A surface made largely of loops, with acidic and basic side chains side by side, poses a chemical problem. Its polar groups are already satisfied by water, so a binder must replace the hydrogen bonds it displaces while fitting an irregular shape. Our example is a bacterial CENP-V/GFA domain-containing protein, and the binder is a nanobody. All structures and binding outcomes here are computed, not measured.

Target sequence: MLRGACLCDRVSVEVAGPIEHQPEACHCKMCRKQSGHVLAAVNVRRDALAVGGEQHVRWYRSSDKVERGFCSACGSTLFWKPTIEGYEFTAVAMGLFDGPTGLHLSKHTFVGEKGDYYEITDGLPQSDSY

Starting nanobody: QVQLVESGGGLVQPGGSLRLSCAASGISGEVRSAGWYRQAPGKQRELVARSYKYFPPDYADSVKGRFTISRDNDKSTVYLQMNSLKPEDTAVYYCNIRWIDAATGYALSSWGQGTQVTVSS

Backbone model:
């Protein structure tokens, strides 16, 4: 079980069971504006995700199909959540988890929108899209 | 082994006061937050109050102005001062502490066994 929280501890996350996906780093402009840099997040099943202090989660609808969650008290980036009916996953920001995760970054997405101030040097797969 | 022991519950008349205490032992690491929750029969456990290191406490709307949470960091003790008690405050009250284990860096969460508060004329 992975456990984490936002910077101020008002919002907590717990992920039950095996994580089916490895985290991915998104370099798109929206993710960089939301998080202050690349957003590394892992898709988890919504029925395996327990959120404590959810009254402190503020949602911003960044497009017709996506909401982005953050802590209203401390600003921590929390979630990337598609709003498509029947979609079963929510992406949880990797920076929230406390202690060893046992997960490893698996790829970089939207690298055509990457900032100029850094290089990708880890040899992982890169894509101009998802 | 982490143990949380609540005390201070009991029977009180409407308008009365109680002070709950939660004594924590066996924590080896940083306490991130601590709070009180309650559960009445047939209802879900709900937040009453939660205390944080650098931010004001959270309170349920139903207890604002009547209840005050405080912490004694040196003794790892969390208190809930309950004033102007009402029959609807009747519930089992649980202490919860979230902390970072110093040895592993994992976030952990522990619950007490609960203390009964009954407000009845």
């Amino acid at each position: 079980m992975l456990r984490g929280a936002c910077l101020c501890d008002r919002v907590s996350v717990e992920v039950a069971g095996p994580i089916e996906h490895q985290p991915e780093a998104c370099h798109c402009k929206m993710c960089r504006k939301q998080s202050g840099h690349v957003l590394a997040a892992v898709n988890v099943r919504r029925d395996a995700l327990a959120v404590g202090g959810e009254q402190h989660v503020r949602w911003y609808r960044s497009s017709d199909k996506v909401e982005r969650g953050f802590c209203s008290a401390c600003g921590s980036t929390l979630f990337w959540k598609p709003t498509i009916e029947g979609y079963e996953f929510t992406a949880v920001a990797m920076g929230l988890f406390d202690g060893p995760t046992g997960l490893h970054l698996s790829k970089h997405t939207f690298v055509g929108e990457k900032g100029d101030y850094y290089e990708i040097t880890d040899g992982l797969p890169q894509s101009d899209s998802y | 082994q982490v143990q949380l022991v609540e005390s201070g519950g009991g029977l009180v008349q409407p308008g009365g006061s109680l002070r709950l205490s939660c004594a924590a032992s066996g924590i080896s690491g940083e306490v991130r937050s601590a709070g009180w929750y309650r559960q009445a029969p047939g209802k879900q456990r709900e937040l009453v109050a939660r205390s944080y290191k650098y931010f004001p406490p959270d309170y349920a709307d139903s207890v604002k102005g009547r209840f005050t949470i405080s912490r004694d960091n040196d003794k790892s003790t969390v208190y809930l001062q309950m004033n102007s008690l009402k029959p609807e405050d009747t519930a089992v009250y649980y202490c919860n502490i979230r902390w970072i284990d110093a040895a592993t860096g994992y976030a952990l969460s522990s619950w007490g066994q609960g203390t009964q508060v009954t407000v009845s004329s």

Numbering runs sequentially along each chain, not by an antibody scheme. In the starting model, the binder's R32 and S33 (CDR1) and R98 (CDR3) converge on target D9. CDR2 lies along target C8 to R10 and reaches H56, while CDR3 covers a second target loop, D98 to P100. Each trial mutates the reference, the best design so far.

## Trial 1: positions 52 and 108

With Y to K at position 52 and L to K at position 108, the complex is predicted to form less readily. Binder Y52, in CDR2, rests against target D9 and R10, while L108, in CDR3, only grazes target R3. The variant has no reliable docking arrangement. Losing the ring may matter, but the mutations are not separated, and neither is kept.

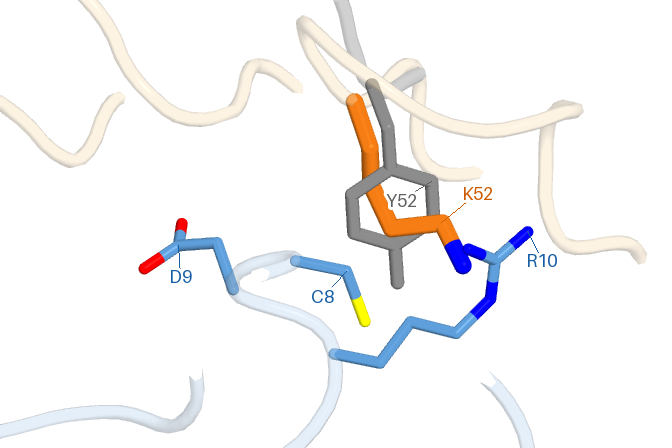
Y to K at position 52, overlaid on the earlier pose by target C8, D9 and R10, with the old side chain gray, the new orange and target residues blue. Only one of the repeated predictions is pictured each time, with dashes for its possible hydrogen bonds; the text counts only contacts that most of the models share.

## Trial 2: positions 106 and 107

Together, Y to F at position 106 and A to V at position 107 seem to favor complex formation in the model. In CDR3, F106 keeps the tyrosine's contact with target G99 and P100, suggesting that the hydroxyl is dispensable. V107 touches target D98, as alanine did, and adds a backbone-to-backbone hydrogen bond to it.

Elsewhere, binder R32 trades its salt bridge with target D98 for hydrogen bonds to the backbone of target C6 and L7, and binder I100 and G105 lose their contacts. The pair shares the credit, and this becomes the reference.

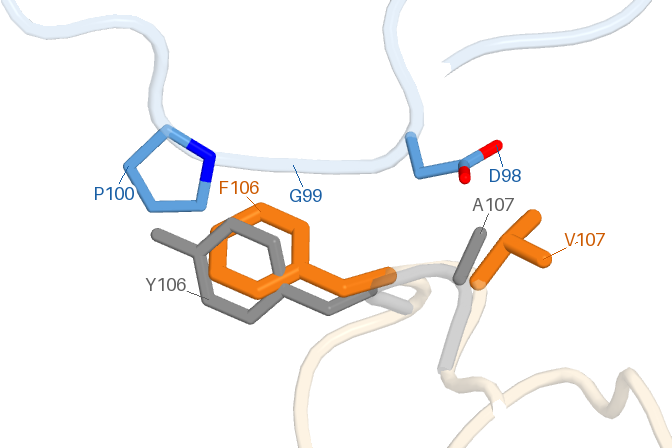
Y to F at position 106 and A to V at position 107, by target D98, G99 and P100.

## Trial 3: position 107

The variant with V to Y at position 107 has sharply decreased predicted affinity. Valine sits against target D98, their backbones hydrogen-bonded, whereas the tyrosine variant cannot be placed with confidence. A broad, rigid ring probably fits poorly where the chains approach so closely. Valine stays.

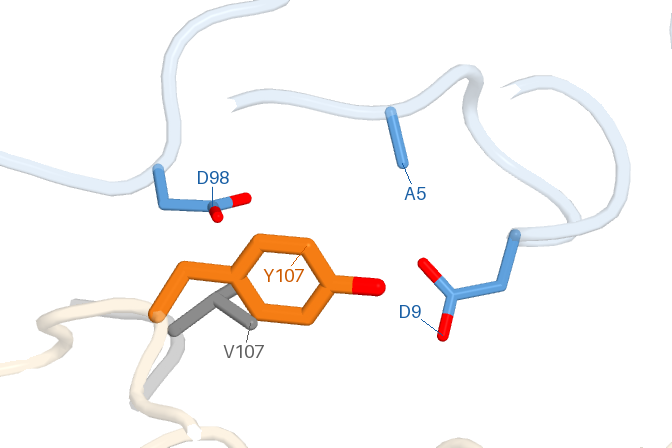
V to Y at position 107, overlaid on the earlier pose by target A5, D9 and D98.

## Trial 4: position 32

Introducing R to P at position 32 severely compromises computed affinity. Arginine forms a salt bridge with target D9 and hydrogen-bonds to the backbone of C6 and L7. Proline donates no hydrogen bonds and restricts the backbone, which may explain why no dependable complex emerges. The reference stands.

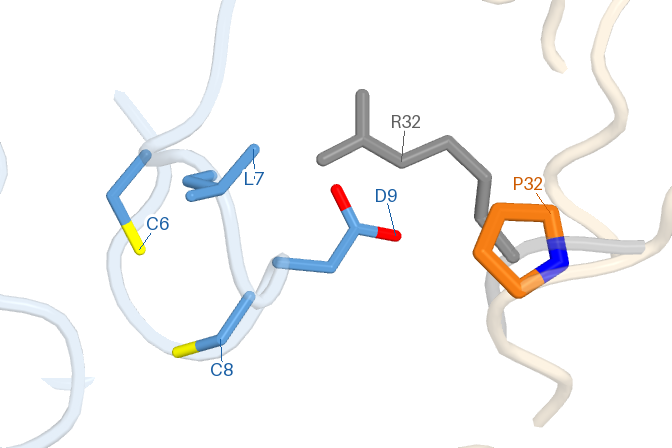
R to P at position 32, overlaid on the earlier pose by target C6 to D9.

## Trial 5: positions 107 and 108

In this binder, V to M at position 107 with L to E at position 108 greatly reduces predicted binding. V107 lies on target D98, L108 has no lasting contact, and the variant's placement is uncertain. A new carboxylate near an acidic target loop could be unfavorable, but this pair cannot establish that. It is discarded.

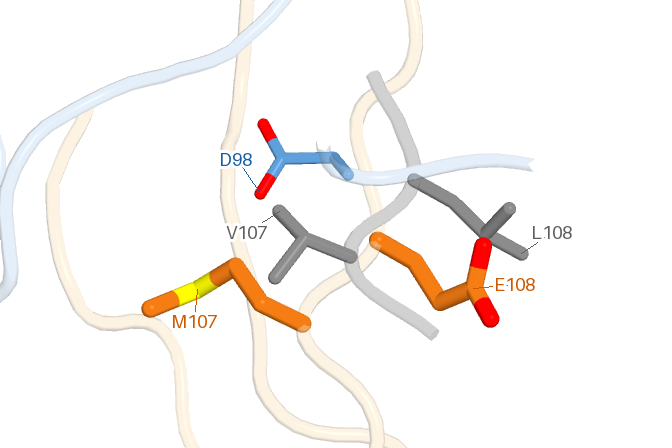
V to M at position 107 and L to E at position 108, with target D98.

## Trial 6: positions 32, 52, 58 and 107

Combining R to H at position 32, Y to E at position 52, D to F at position 58 and V to A at position 107 gives much poorer predicted binding. The changes remove the arginine and ring beside target D9, along with binder D58's salt bridge to target R10 and hydrogen bond to H56. No credible pose remains, no single cause can be assigned, and nothing is kept.

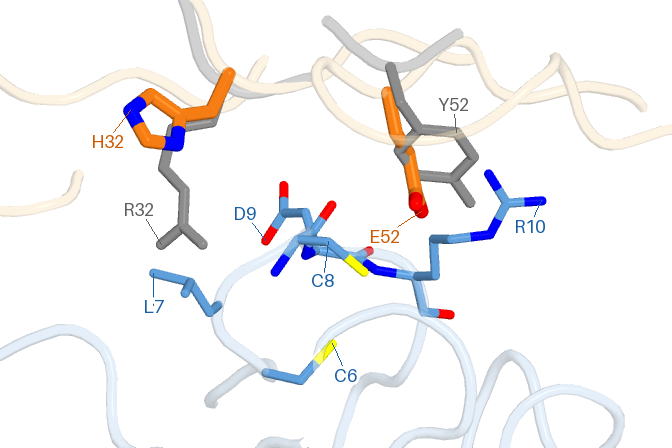
R to H at position 32 and Y to E at position 52, overlaid on the earlier pose by target C6 to R10.

## Trial 7: position 52

If the binder undergoes Y to Q at position 52, its complex is expected to form far less readily. Glutamine can hydrogen-bond, but lacks the broad face that tyrosine lays against target D9 and R10. The model finds no settled pose, suggesting that polarity cannot replace this packing. Tyrosine stays.

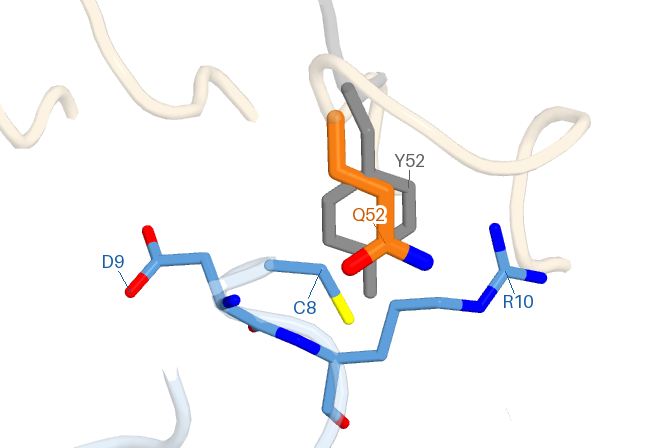
Y to Q at position 52, overlaid on the earlier pose by target C8, D9 and R10.

## Trial 8: positions 33, 55, 106 and 107

Relative to the reference, S to Y at position 33, F to I at positions 55 and 106, and V to I at position 107 seem to strongly disfavor the modelled complex. Binder S33 hydrogen-bonds to target D9, F55 touches target C8, R10 and A73, and F106 and V107 cover the second loop. The variant docks unreliably and is dropped. Crowding at D9 is one possible cause among several.

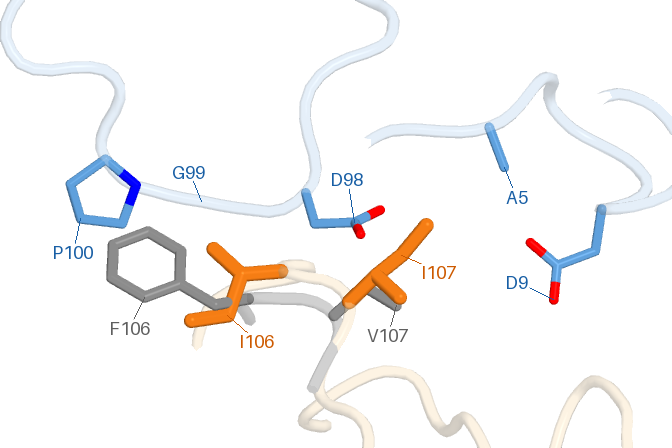
F to I at position 106 and V to I at position 107, overlaid on the earlier pose by target D98, G99 and P100.

## Trial 9: position 58

With D to E at position 58, predicted affinity falls steeply. Aspartate pairs with target R10 and both touches and hydrogen-bonds to H56. Glutamate keeps the charge yet yields no trustworthy pose, so its extra methylene probably misplaces the carboxylate. Even a conservative mutation changes geometry. Aspartate stays.

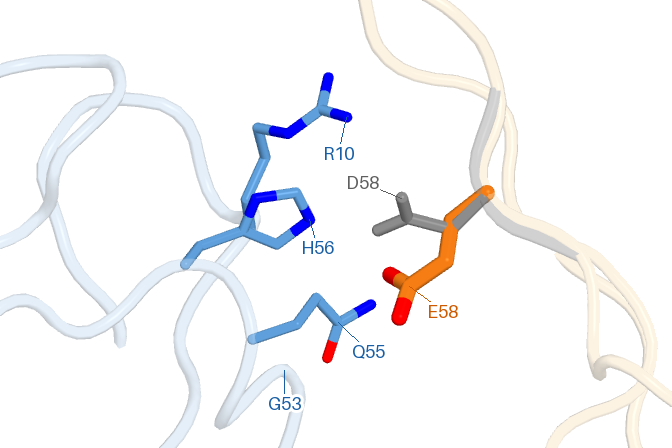
D to E at position 58, overlaid on the earlier pose by target R10, Q55 and H56.

## Trial 10: position 52

Introduced into the binder, Y to R at position 52 gives a badly compromised predicted affinity. Tyrosine spans both the acidic D9 and the basic R10 of the target. Arginine might attract the first but repel the second, and like glutamine it lacks the ring. No convincing complex appears, and the reference stands.

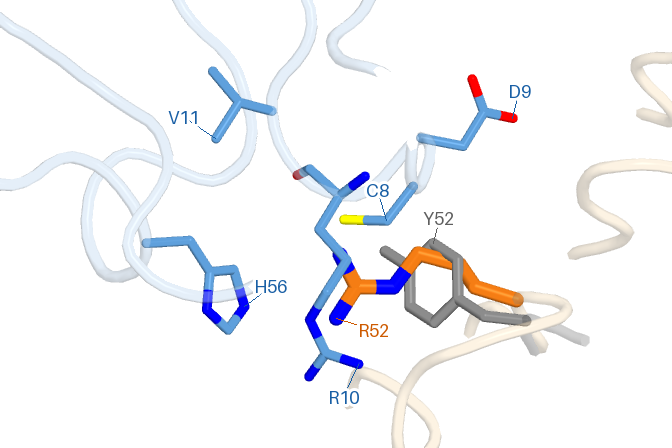
Y to R at position 52, overlaid on the earlier pose by target D9, R10 and H56.

## Trial 11: positions 32 and 52

Here, R to N at position 32 with Y to F at position 52 markedly reduces computed binding. Asparagine gives up the salt bridge to target D9, while phenylalanine keeps the ring beside D9 and R10 but loses the hydroxyl. The pose becomes indeterminate. Either change, or their combination, could be responsible, and the pair is dropped.

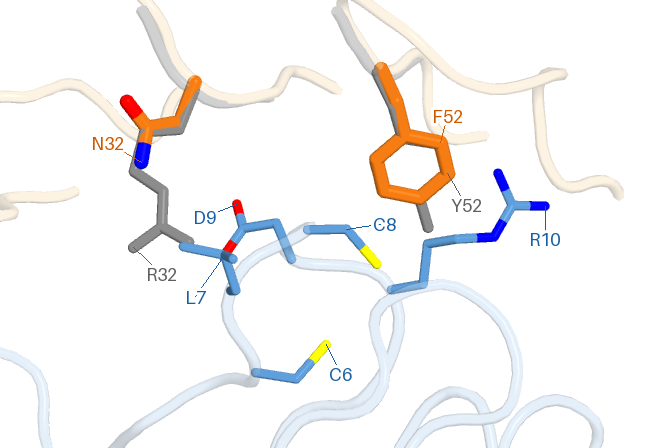
R to N at position 32 and Y to F at position 52, overlaid on the earlier pose by target C6 to R10.

## Trial 12: position 56

The variant with P to I at position 56 shows far poorer predicted binding. Binder P56 hydrogen-bonds to target R10 through its backbone. Isoleucine has the same carbonyl, yet the variant finds no secure pose, so proline's role may be to hold CDR2 in shape. Proline stays.

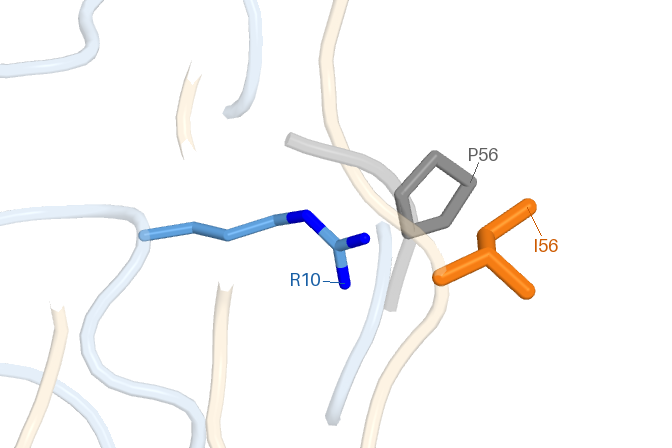
P to I at position 56, with target R10.

## Trial 13: positions 32, 54, 55 and 107

With R to N at position 32, Y to E at position 54, F to G at position 55 and V to M at position 107, the complex is predicted to form far more readily. N32 hydrogen-bonds to target D9 and the backbone of L7, replacing a salt bridge with shorter, neutral contacts. E54 gains a backbone hydrogen bond to target R10, where tyrosine had no steady contact. G55 gives up the ring's packing and merely brushes R10, perhaps letting CDR2 resettle. M107 still touches target D98, though without the backbone bond, and binder D58 loses its salt bridge.

N32 and M107 each appeared earlier in a losing pair, so context matters. None of the four can be credited alone, and all enter the new reference.

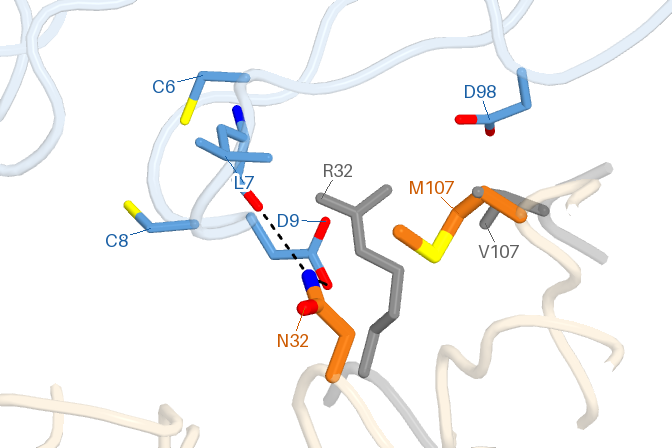
R to N at position 32 and V to M at position 107, by target L7, D9 and D98.

## Trial 14: positions 52, 54, 55 and 106

Together, Y to E at position 52, E to Q at position 54, G to Y at position 55 and F to K at position 106 seem to strongly disfavor the computed complex. The binder shifts to a different pose. E52 leaves target D9 and R10 for Y130. Q54 hydrogen-bonds to target E24, N43 and Y87, and Y55 meets target E24, W80 and Y130. K106 makes no lasting contact, where F106 only skimmed target D98. New contacts need not mean a better complex, and the reference stands.

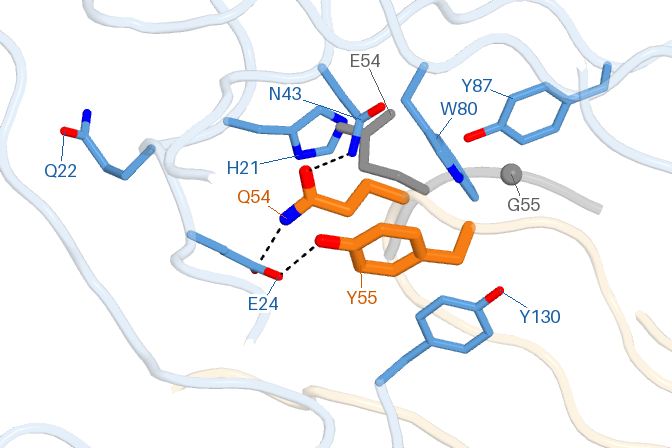
E to Q at position 54 and G to Y at position 55, in the new pose by target E24, N43, W80, Y87 and Y130.

## Trial 15: position 102

With A to V at position 102, predicted affinity increases. Neither side chain at this CDR3 position steadily touches the target, so the contacts do not explain the gain. Valine might influence the loop's shape, but that is conjecture. This becomes the reference.

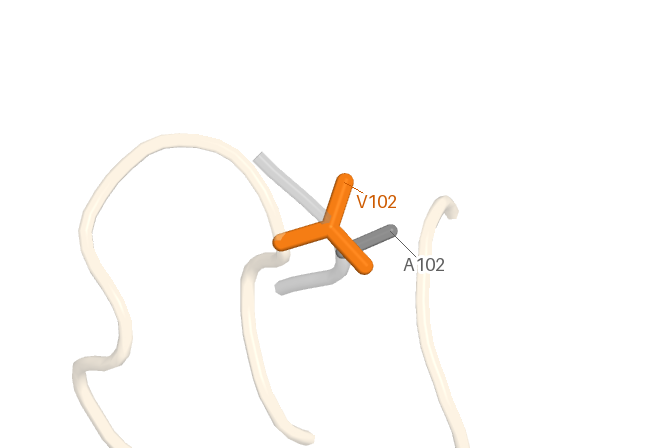
A to V at position 102, with no target residue close enough to draw.

## Trial 16: positions 33, 55, 58 and 106

Introducing S to D at position 33, G to L at position 55, D to K at position 58 and F to Y at position 106 severely compromises predicted affinity. In the reference, S33 hydrogen-bonds to target D9, G55 skims R10, D58 holds H56, and F106 lies on G99 and P100. The variant has no reliable pose and is dropped. Placing an acid beside D9 and a base near R10 may cause repulsion, though neither is tested alone.

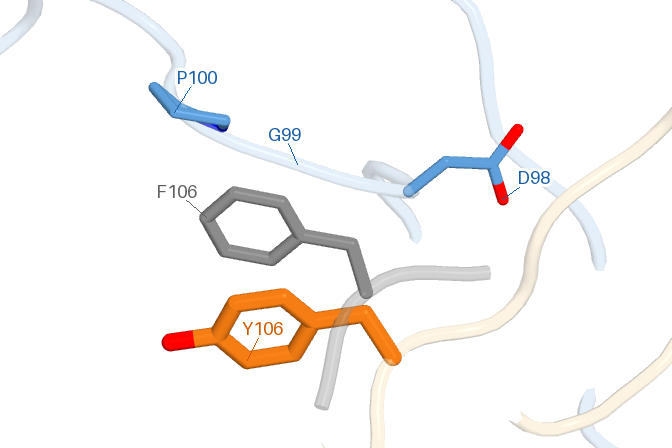
F to Y at position 106, overlaid on the earlier pose by target D98, G99 and P100.

## The resulting design and its site

The best design comes from trial 15. It carries N32, E54, G55, V102, F106 and M107, has a confidently modelled interface, and is predicted to bind far better than the start.

Final nanobody: QVQLVESGGGLVQPGGSLRLSCAASGISGEVNSAGWYRQAPGKQRELVARSYKEGPPDYADSVKGRFTISRDNDKSTVYLQMNSLKPEDTAVYYCNIRWIDVATGFMLSSWGQGTQVTVSS

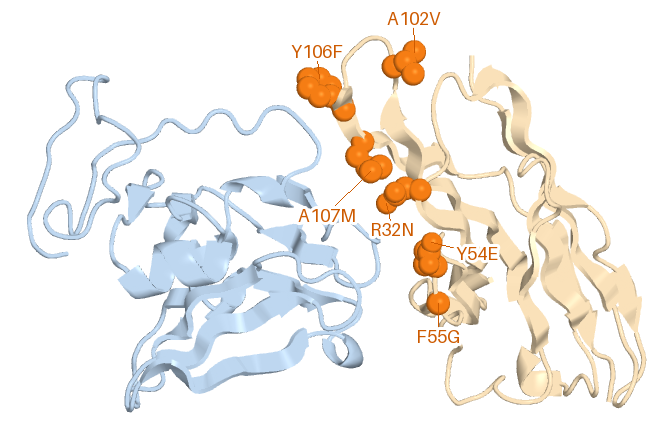
The whole final complex, with the target pale blue, the binder pale orange and side chains that differ from the start as orange spheres.

The predictions favor surrounding target D9 with hydrogen-bond donors, here binder N32 and S33, and a positive partner, binder R98, which also pairs with target D98. They favor tyrosine at position 52 across target D9 and R10, backbone hydrogen bonds from binder E54 and P56 to R10, and a short aspartate at position 58 against target H56.

On the target's second loop, they favor hydrophobic side chains: F106 over G99 and P100, and M107 against D98, with its backbone hydrogen bond present in the final model. Valine at position 102 helps without direct contact, whereas the choices at positions 32, 54, 55, 106 and 107 are supported only in combination.

The clearest changes to avoid, each predicted to be very costly on its own, are proline at position 32, glutamine or arginine at 52, isoleucine at 56, glutamate at 58 and tyrosine at 107. At this charged site, the predictions appear to reward fit and well-placed hydrogen bonds more than additional salt bridges.